# Nanobody replacements against a Rhizobium DUF6894 protein

The target, a DUF6894 family protein from an unclassified Rhizobium: MSFRESHKRLMPFTFHGTADRQPSFRPLMEDKMLFYFNVRSDESFDADDEGIDLPSLEAARREATKSAREMVAELILYDQRIDGMRFEITDEKGNVLSTVPFRDVIKFD

The starting nanobody: QVQLQESGGGLVQAGGSLRLSCTVSGRTGSIKWMGWFRQAAGKGREFVAAMDWRDGTTYHTDSVKGRFTISKDSAKNTMYLQMNSLKPEDTAVYYCAHSDSSTFTVLPNEWDNWGQGTQVTVSS

Modelled complex:
């Protein structure tokens, strides 16, 4: 499962519905940045080649955390291992701005 | 507690090289990430490079890729920043920092403790 598949399933449609339904309000003053949500593990790399406009790195980390929880749930459901999986959140040049290890989105005790 | 001390800063001409050191002491067992940040006059701290303290994974900001190399000597609990092909825009106070979070981030406010800083000045 890639970020794209997880993101499409779990991401609330704020960018589809909200943007389409703003008759007078335009995000003219909104600062947004394009973030890419790559999935890296010990032996594999799954690139996000679309990206998502979000207002901040903090927002991008929240979205990655939500997606990672869904992906972990799928791994658990199908008896698969996490094996060092993490999001690498990048800018357009591929610079890693933050990571979200999948193990960190699970709460124990 | 974790204590960090930078050294190796100084004045250097453009095109030159410097190596910064960050000595780590105290209760270091919780450290997950070590990193270098810099602060030019009148600006905020910006990310330069970081290393996962266990597995050695590194990240660099775009403007220093190919010129700066982060490394460590585990026996000395010391992190290094080798800075080659220095430019005047690299002039700043350089800080080392640590994070106890397994999450890497370029955001300075999410790092746990900081050194005192060392001045690097690159003249043209």
């Amino acid at each position: 499962m890639s970020f794209r598949e997880s993101h499409k399933r779990l991401m609330p449609f704020t960018f589809h519905g909200t943007a389409d339904r703003q008759p007078s309000f335009r995000p003219l003053m909104e600062d947004k940045m394009l973030f890419y949500f790559n999935v890296r593990s010990d032996e594999s790399f799954d690139a996000d080649d679309e990206g998502i406009d979000l207002p901040s790195l903090e927002a991008a980390r929240r979205e990655a955390t939500k997606s990672a929880r869904e992906m972990v749930a799928e791994l658990i459901l199908y008896d698969q291992r996490i094996d060092g999986m993490r999001f690498e959140i990048t800018d357009e040049k591929g610079n890693v701005l933050s990571t979200v290890p999948f193990r960190d989105v699970i709460k124990f005790d | 507690q974790v204590q960090l001390q930078e050294s190796g800063g100084g004045l250097v001409q453009a095109g030159g090289s410097l190596r910064l050191s960050c000595t780590v002491s105290g209760r270091t067992g919780s450290i997950k990430w070590m990193g270098w940040f810099r602060q030019a006059a009148g600006k905020g701290r910006e990310f330069v490079a970081a290393m996962d303290w266990r597995d050695g994974t590194t990240y660099h900001t775009d403007s220093v890729k190919g010129r700066f190399t982060i490394s460590k000597d585990s026996a000395k609990n010391t992190m290094y920043l080798q800075m080659n092909s220095l430019k005047p825009e690299d002039t700043a106070v350089y800080y080392c920092a640590h994070s106890d979070s397994s999450t890497f981030t370029v955001l300075p406010n999410e790092w746990d403790n900081w050194g005192q800083g060392t001045q690097v000045t690159v003249s043209s």

The site spans target strand residues Arg86, Glu88, Leu97 to Thr99 and Pro101, a loop from Lys93 to Val96, and helical Leu57, Arg61 and Asp104. The binder's CDR3 lies along target residues 96 to 99, with CDR2 and framework residues alongside. Numbering is sequential along each chain, without an antibody scheme.

All structures and changes in binding here are predicted, not measured. Every replacement is in the binder, and each variant is built on and compared with the best design so far, the template.

## Ser104 and Asp110

What happens with serine in place of Phe104 and aspartate in place of Glu110, both in CDR3? Predicted affinity falls sharply, and no reliable pose emerges. Phe104 packs against target residues 96 to 99 and hydrogen-bonds along that strand, while Glu110 forms a salt bridge with target Arg61. Serine probably covers too little surface, and the shorter aspartate may not reach.

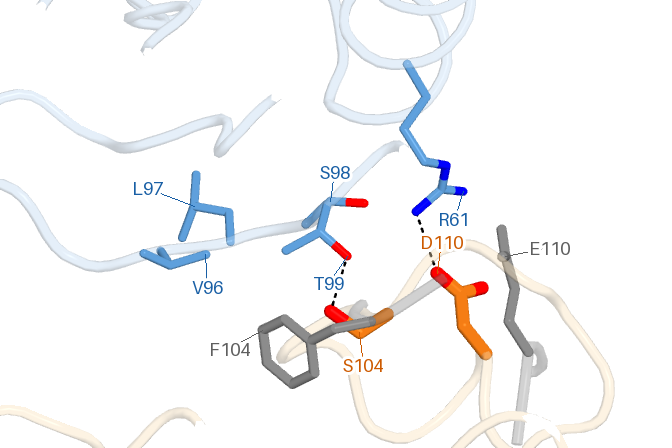
Ser104 and Asp110 near target Arg61 and residues 96 to 99, with old side chains gray, new ones orange and target residues blue. Only one of the repeated predictions is pictured each time, with dashes for its possible hydrogen bonds; the discussion ignores those that don't recur across predictions.

## Ser104 and Met107

What if serine in place of Phe104 comes with methionine in place of CDR3's Leu107? This is expected to hurt badly, again leaving the pose uncertain. Leu107 rests on target Leu57 and Glu58. Methionine remains hydrophobic, so suspicion falls on the missing ring, though neither replacement is isolated.

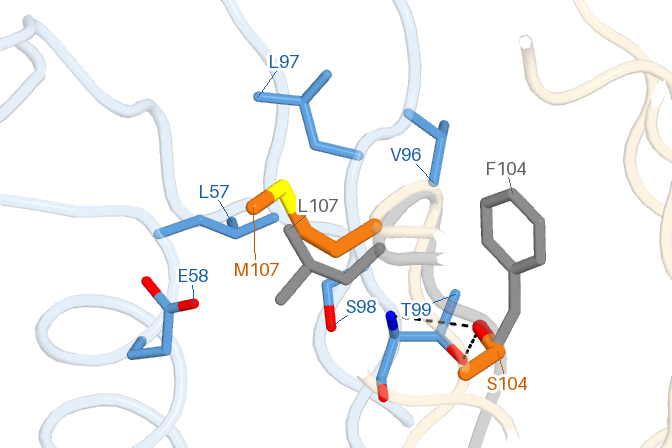
Ser104 and Met107 with target Leu57, Glu58 and residues 96 to 99.

## Val103

How does valine in place of Thr103 fare in CDR3? Predicted affinity rises, and this variant becomes the template. Threonine only grazes the target, whereas valine packs against target Arg61, perhaps because a methyl suits arginine's hydrocarbon stem better than a hydroxyl does. Elsewhere, binder Tyr59 gains a hydrogen bond to target Arg86, and framework Asp62 loses its salt bridge to target Lys93.

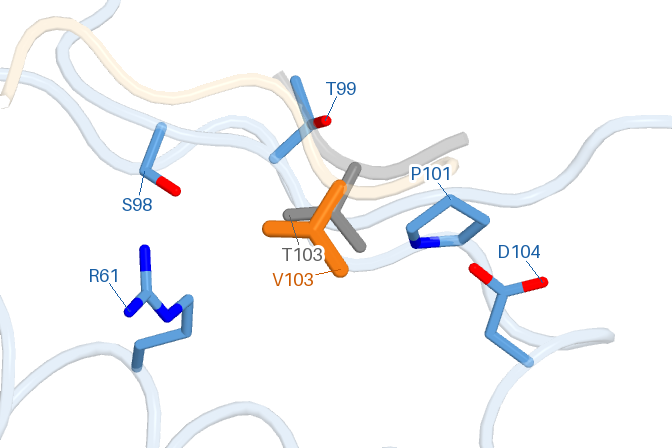
Val103 with target Arg61, Ser98, Thr99, Pro101 and Asp104.

## Arg59 and Tyr107

What follows from arginine in place of CDR2's Tyr59 and tyrosine in place of Leu107? Predicted affinity is far lower, with no dependable pose. Tyr59 hydrogen-bonds to target Arg86 and Glu88 and packs on Glu88, Val96 and Thr99. Arginine would bring positive charge beside target Arg86, while the new tyrosine may crowd target Leu57.

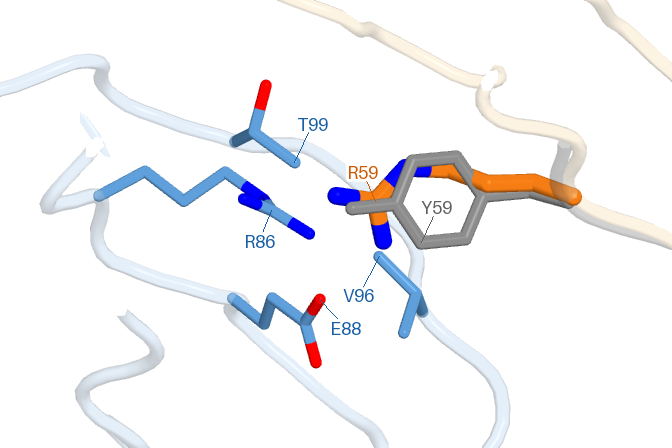
Arg59 laid onto the template's pose, with target Arg86, Glu88, Val96 and Thr99.

## Asp102 and Tyr104

What do aspartate in place of CDR3's Ser102 and tyrosine in place of Phe104 do? They are expected to hurt greatly. Serine's hydrogen bond to target Asp104 gives way to neighboring negative charges, a plausible cause. Tyrosine keeps the strand contacts and adds a hydrogen bond to target Val96's backbone. Binder Asp62 regains its salt bridge, but Tyr59 loses its hold on target Arg86 and much of its packing.

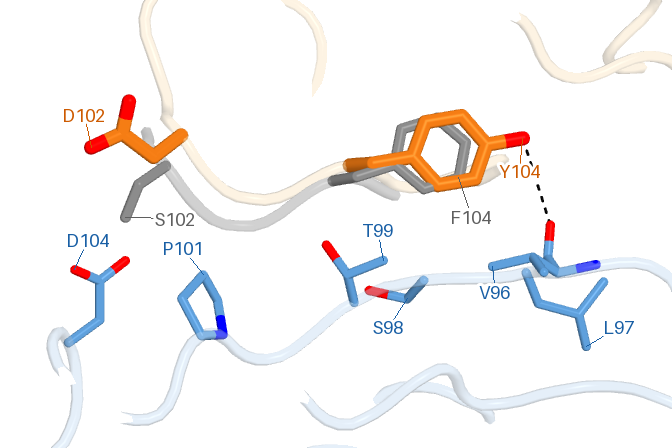
Asp102 and Tyr104 with target residues 96 to 99, Pro101 and Asp104.

## Ser54 and Ala58

What about serine in place of Arg54 and alanine in place of Thr58, both in CDR2? Predicted affinity is essentially unchanged, so the template stays. Neither position makes lasting contact with the target before or after, which fits their tolerance of smaller side chains.

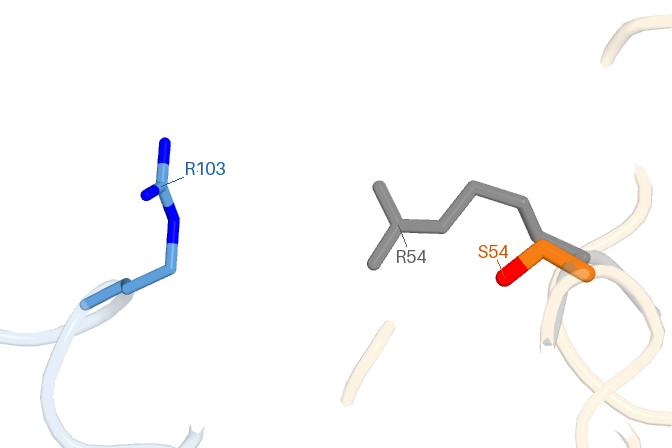
Ser54 with target Arg103.

## Asn105 and Tyr107

How does CDR3 take asparagine in place of Thr105 and tyrosine in place of Leu107? Predicted affinity drops steeply. Position 105 still only brushes the target, and tyrosine still meets target Leu57. However, binder Glu110 loses its salt bridge to target Arg61, along with an unfavorable closeness to target Glu58. The larger ring may displace the loop.

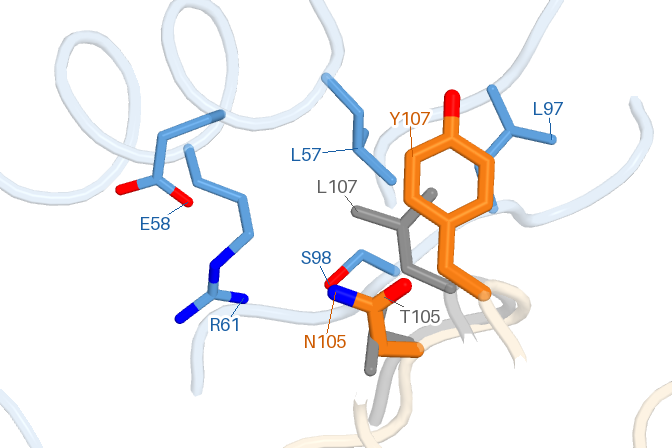
Asn105 and Tyr107 with target Leu57, Glu58, Arg61, Leu97 and Ser98.

## Thr102 and Ile107

What comes of threonine in place of Ser102 and isoleucine in place of Leu107? The pair is expected to help and joins the template. Threonine preserves the hydrogen bond to target Asp104, isoleucine preserves packing on target Leu57, and binder Glu110 no longer sits near target Glu58. Reduced repulsion or a stiffer loop from these β-branched residues could explain the gain, which cannot be assigned to either alone.

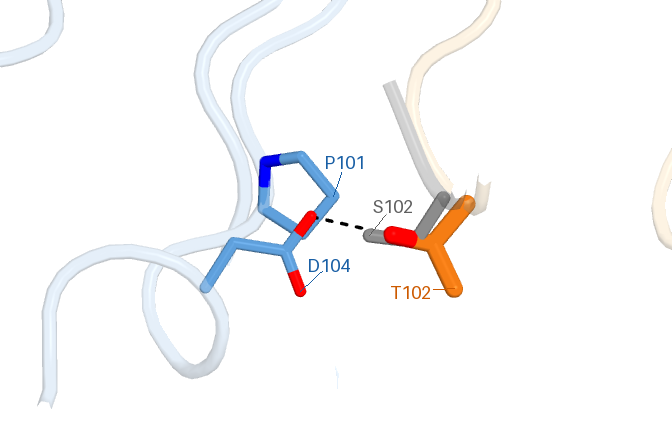
Thr102 with target Pro101 and Asp104.

## Ser104 and Asp105

What is the effect of serine in place of Phe104 with aspartate in place of Thr105? Predicted affinity is much lower, and the binder finds no convincing pose. Thr105 has little contact to lose, so removing the ring from the target strand seems the likelier cause, although the added charge may contribute.

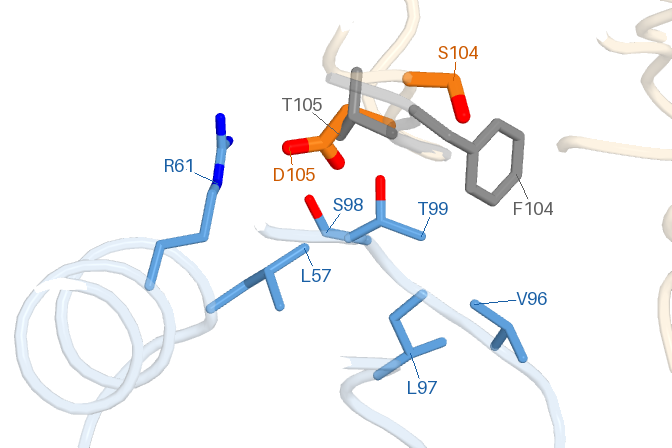
Ser104 and Asp105 laid onto the template's pose, with target Leu57, Arg61 and residues 96 to 99.

## Ser102 and Phe107

What happens with serine in place of Thr102 and phenylalanine in place of Ile107? Predicted affinity falls a long way. The contacts offer no explanation: those with target Asp104 and Leu57 persist, and binder Thr105 gains a hydrogen bond to target Arg61. Since earlier templates carry Ser102, a poorly fitting ring at 107 is the stronger suspect.

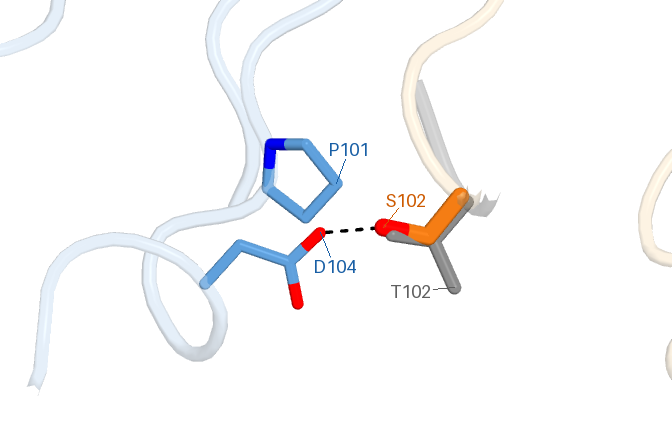
Ser102 with target Pro101 and Asp104.

## Ser59 and Leu104

How do serine in place of Tyr59 and leucine in place of Phe104 fare? They are expected to hurt severely, and the pose becomes unreliable. Both original rings pack against target Val96 and Thr99. Serine probably cannot reach tyrosine's hydrogen-bond partners, and leucine, though hydrophobic, lacks phenylalanine's flat face.

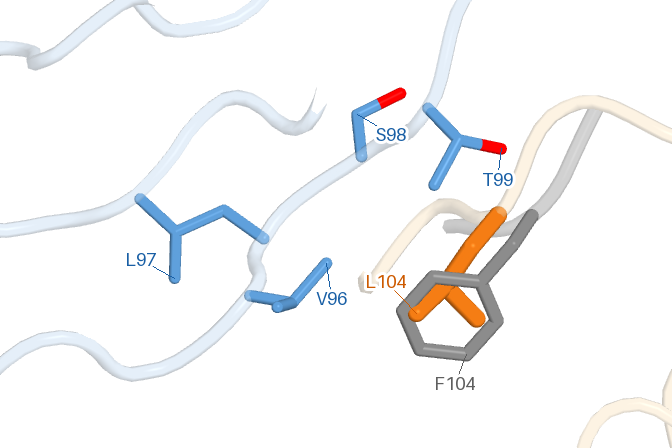
Leu104 with target residues 96 to 99.

## Ile103 and Arg104

What about isoleucine in place of Val103 and arginine in place of Phe104? Predicted affinity is far lower, without a trustworthy pose. Val103 makes only glancing contact in this template, and isoleucine is a modest enlargement. Putting a flexible, charged chain where the ring meets target Val96 and Leu97 is probably more disruptive.

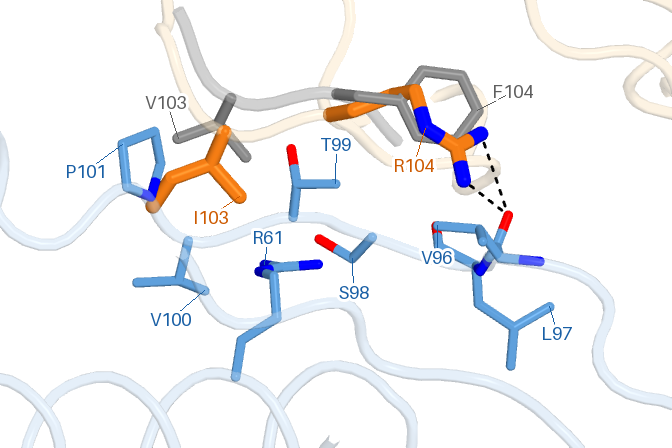
Ile103 and Arg104 with target Arg61 and residues 96 to 101.

## Tyr105 and Arg110

What follows from tyrosine in place of Thr105 and arginine in place of Glu110? Predicted affinity falls heavily, and no clear pose remains. Reversing the charge at 110 would turn the salt bridge with target Arg61 into repulsion. Tyrosine may also be too large where threonine just skims the target.

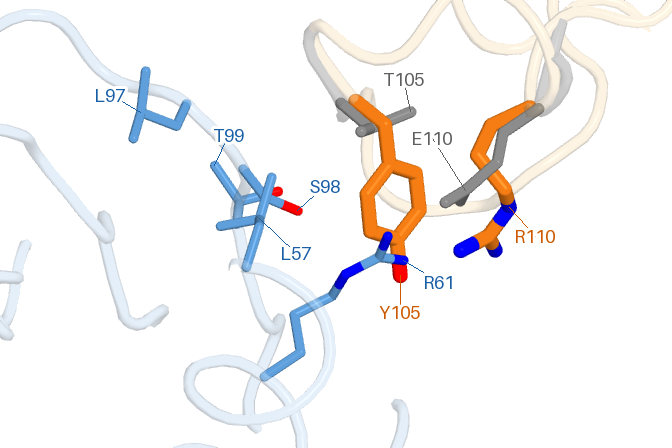
Tyr105 and Arg110 laid onto the template's pose, with target Leu57, Arg61 and residues 97 to 99.

## Gly54 and Asp109

What do glycine in place of Arg54 and aspartate in place of CDR3's Asn109 do? Predicted affinity is higher, and both are carried forward. Neither position touches the target steadily, before or after, so contacts do not explain the gain. Altered loop flexibility or a more negative overall charge might.

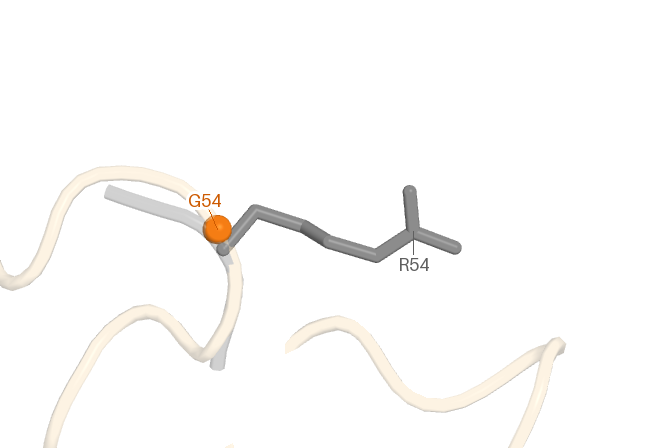
Gly54, with no target residue close enough to draw.

## Tyr104 and Trp106

How does CDR3 take tyrosine in place of Phe104 and tryptophan in place of Val106? The pair is expected to hurt considerably, leaving the pose unresolved. Val106 packs on target Leu97 and pairs with its backbone, an arrangement that bulky tryptophan could disrupt. Tyr104 keeps its strand contacts in an earlier variant, but that one also fares poorly, so tyrosine may share the blame.

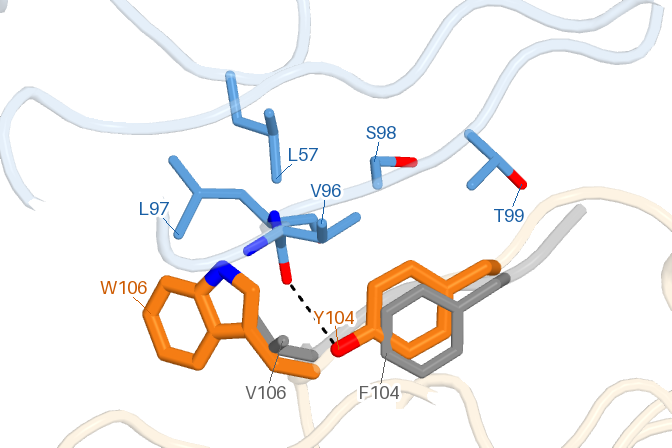
Tyr104 and Trp106 with target Leu57 and residues 96 to 99.

## Phe59

What happens with phenylalanine in place of Tyr59? Predicted affinity falls sharply. The ring still packs on target Val96 and Thr99, but loses its hydrogen bonds to Arg86 and Glu88 and its packing on Glu88. New contacts from binder Lys65 to target Asn95 and binder Phe104 to target Leu97 evidently do not compensate. Because only a hydroxyl is removed, its polar contacts appear important.

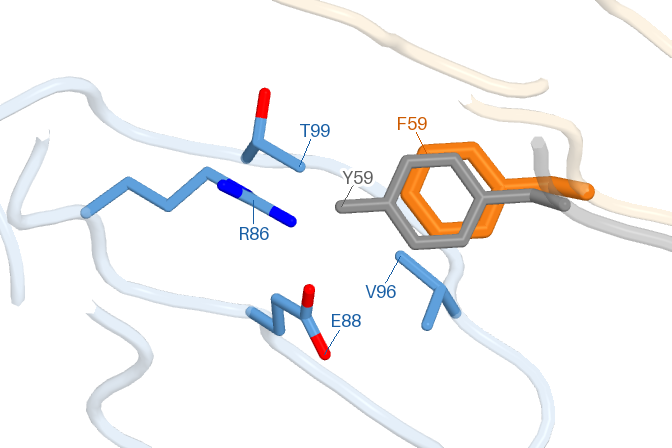
Phe59 with target Arg86, Glu88, Val96 and Thr99.

## The resulting design

The best design carries Gly54, Thr102, Val103, Ile107 and Asp109. Its predicted affinity is far higher than the starting nanobody's, and its interface is modelled with confidence.

Its sequence: QVQLQESGGGLVQAGGSLRLSCTVSGRTGSIKWMGWFRQAAGKGREFVAAMDWGDGTTYHTDSVKGRFTISKDSAKNTMYLQMNSLKPEDTAVYYCAHSDSTVFTVIPDEWDNWGQGTQVTVSS

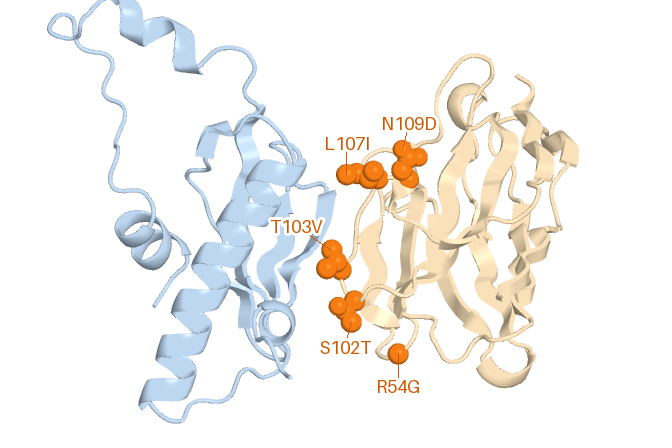
The whole final complex, with the target pale blue, the binder pale orange and side chains that differ from the start as orange spheres.

## What this target wants

The predictions favor a CDR3 that pairs with the target strand, through the backbones of binder Phe104 with target Thr99 and binder Val106 with target Leu97. They favor keeping phenylalanine at 104: every variant replacing it fares much worse, although each carries a second replacement. Binder position 59 calls for tyrosine, whose hydroxyl reaches target Arg86 and Glu88.

Around this core, the preferred binder has a small hydroxyl side chain at 102 for target Asp104, valine at 103, a branched aliphatic residue at 107 for target Leu57, and glutamate at 110 for target Arg61. Gly54 and Asp109 are favored as a pair, for unclear reasons.

With the caution that paired replacements blur the blame, the predictions argue against negative charge at binder position 102, positive charge at 110, and aromatic bulk at 105, 106 or 107.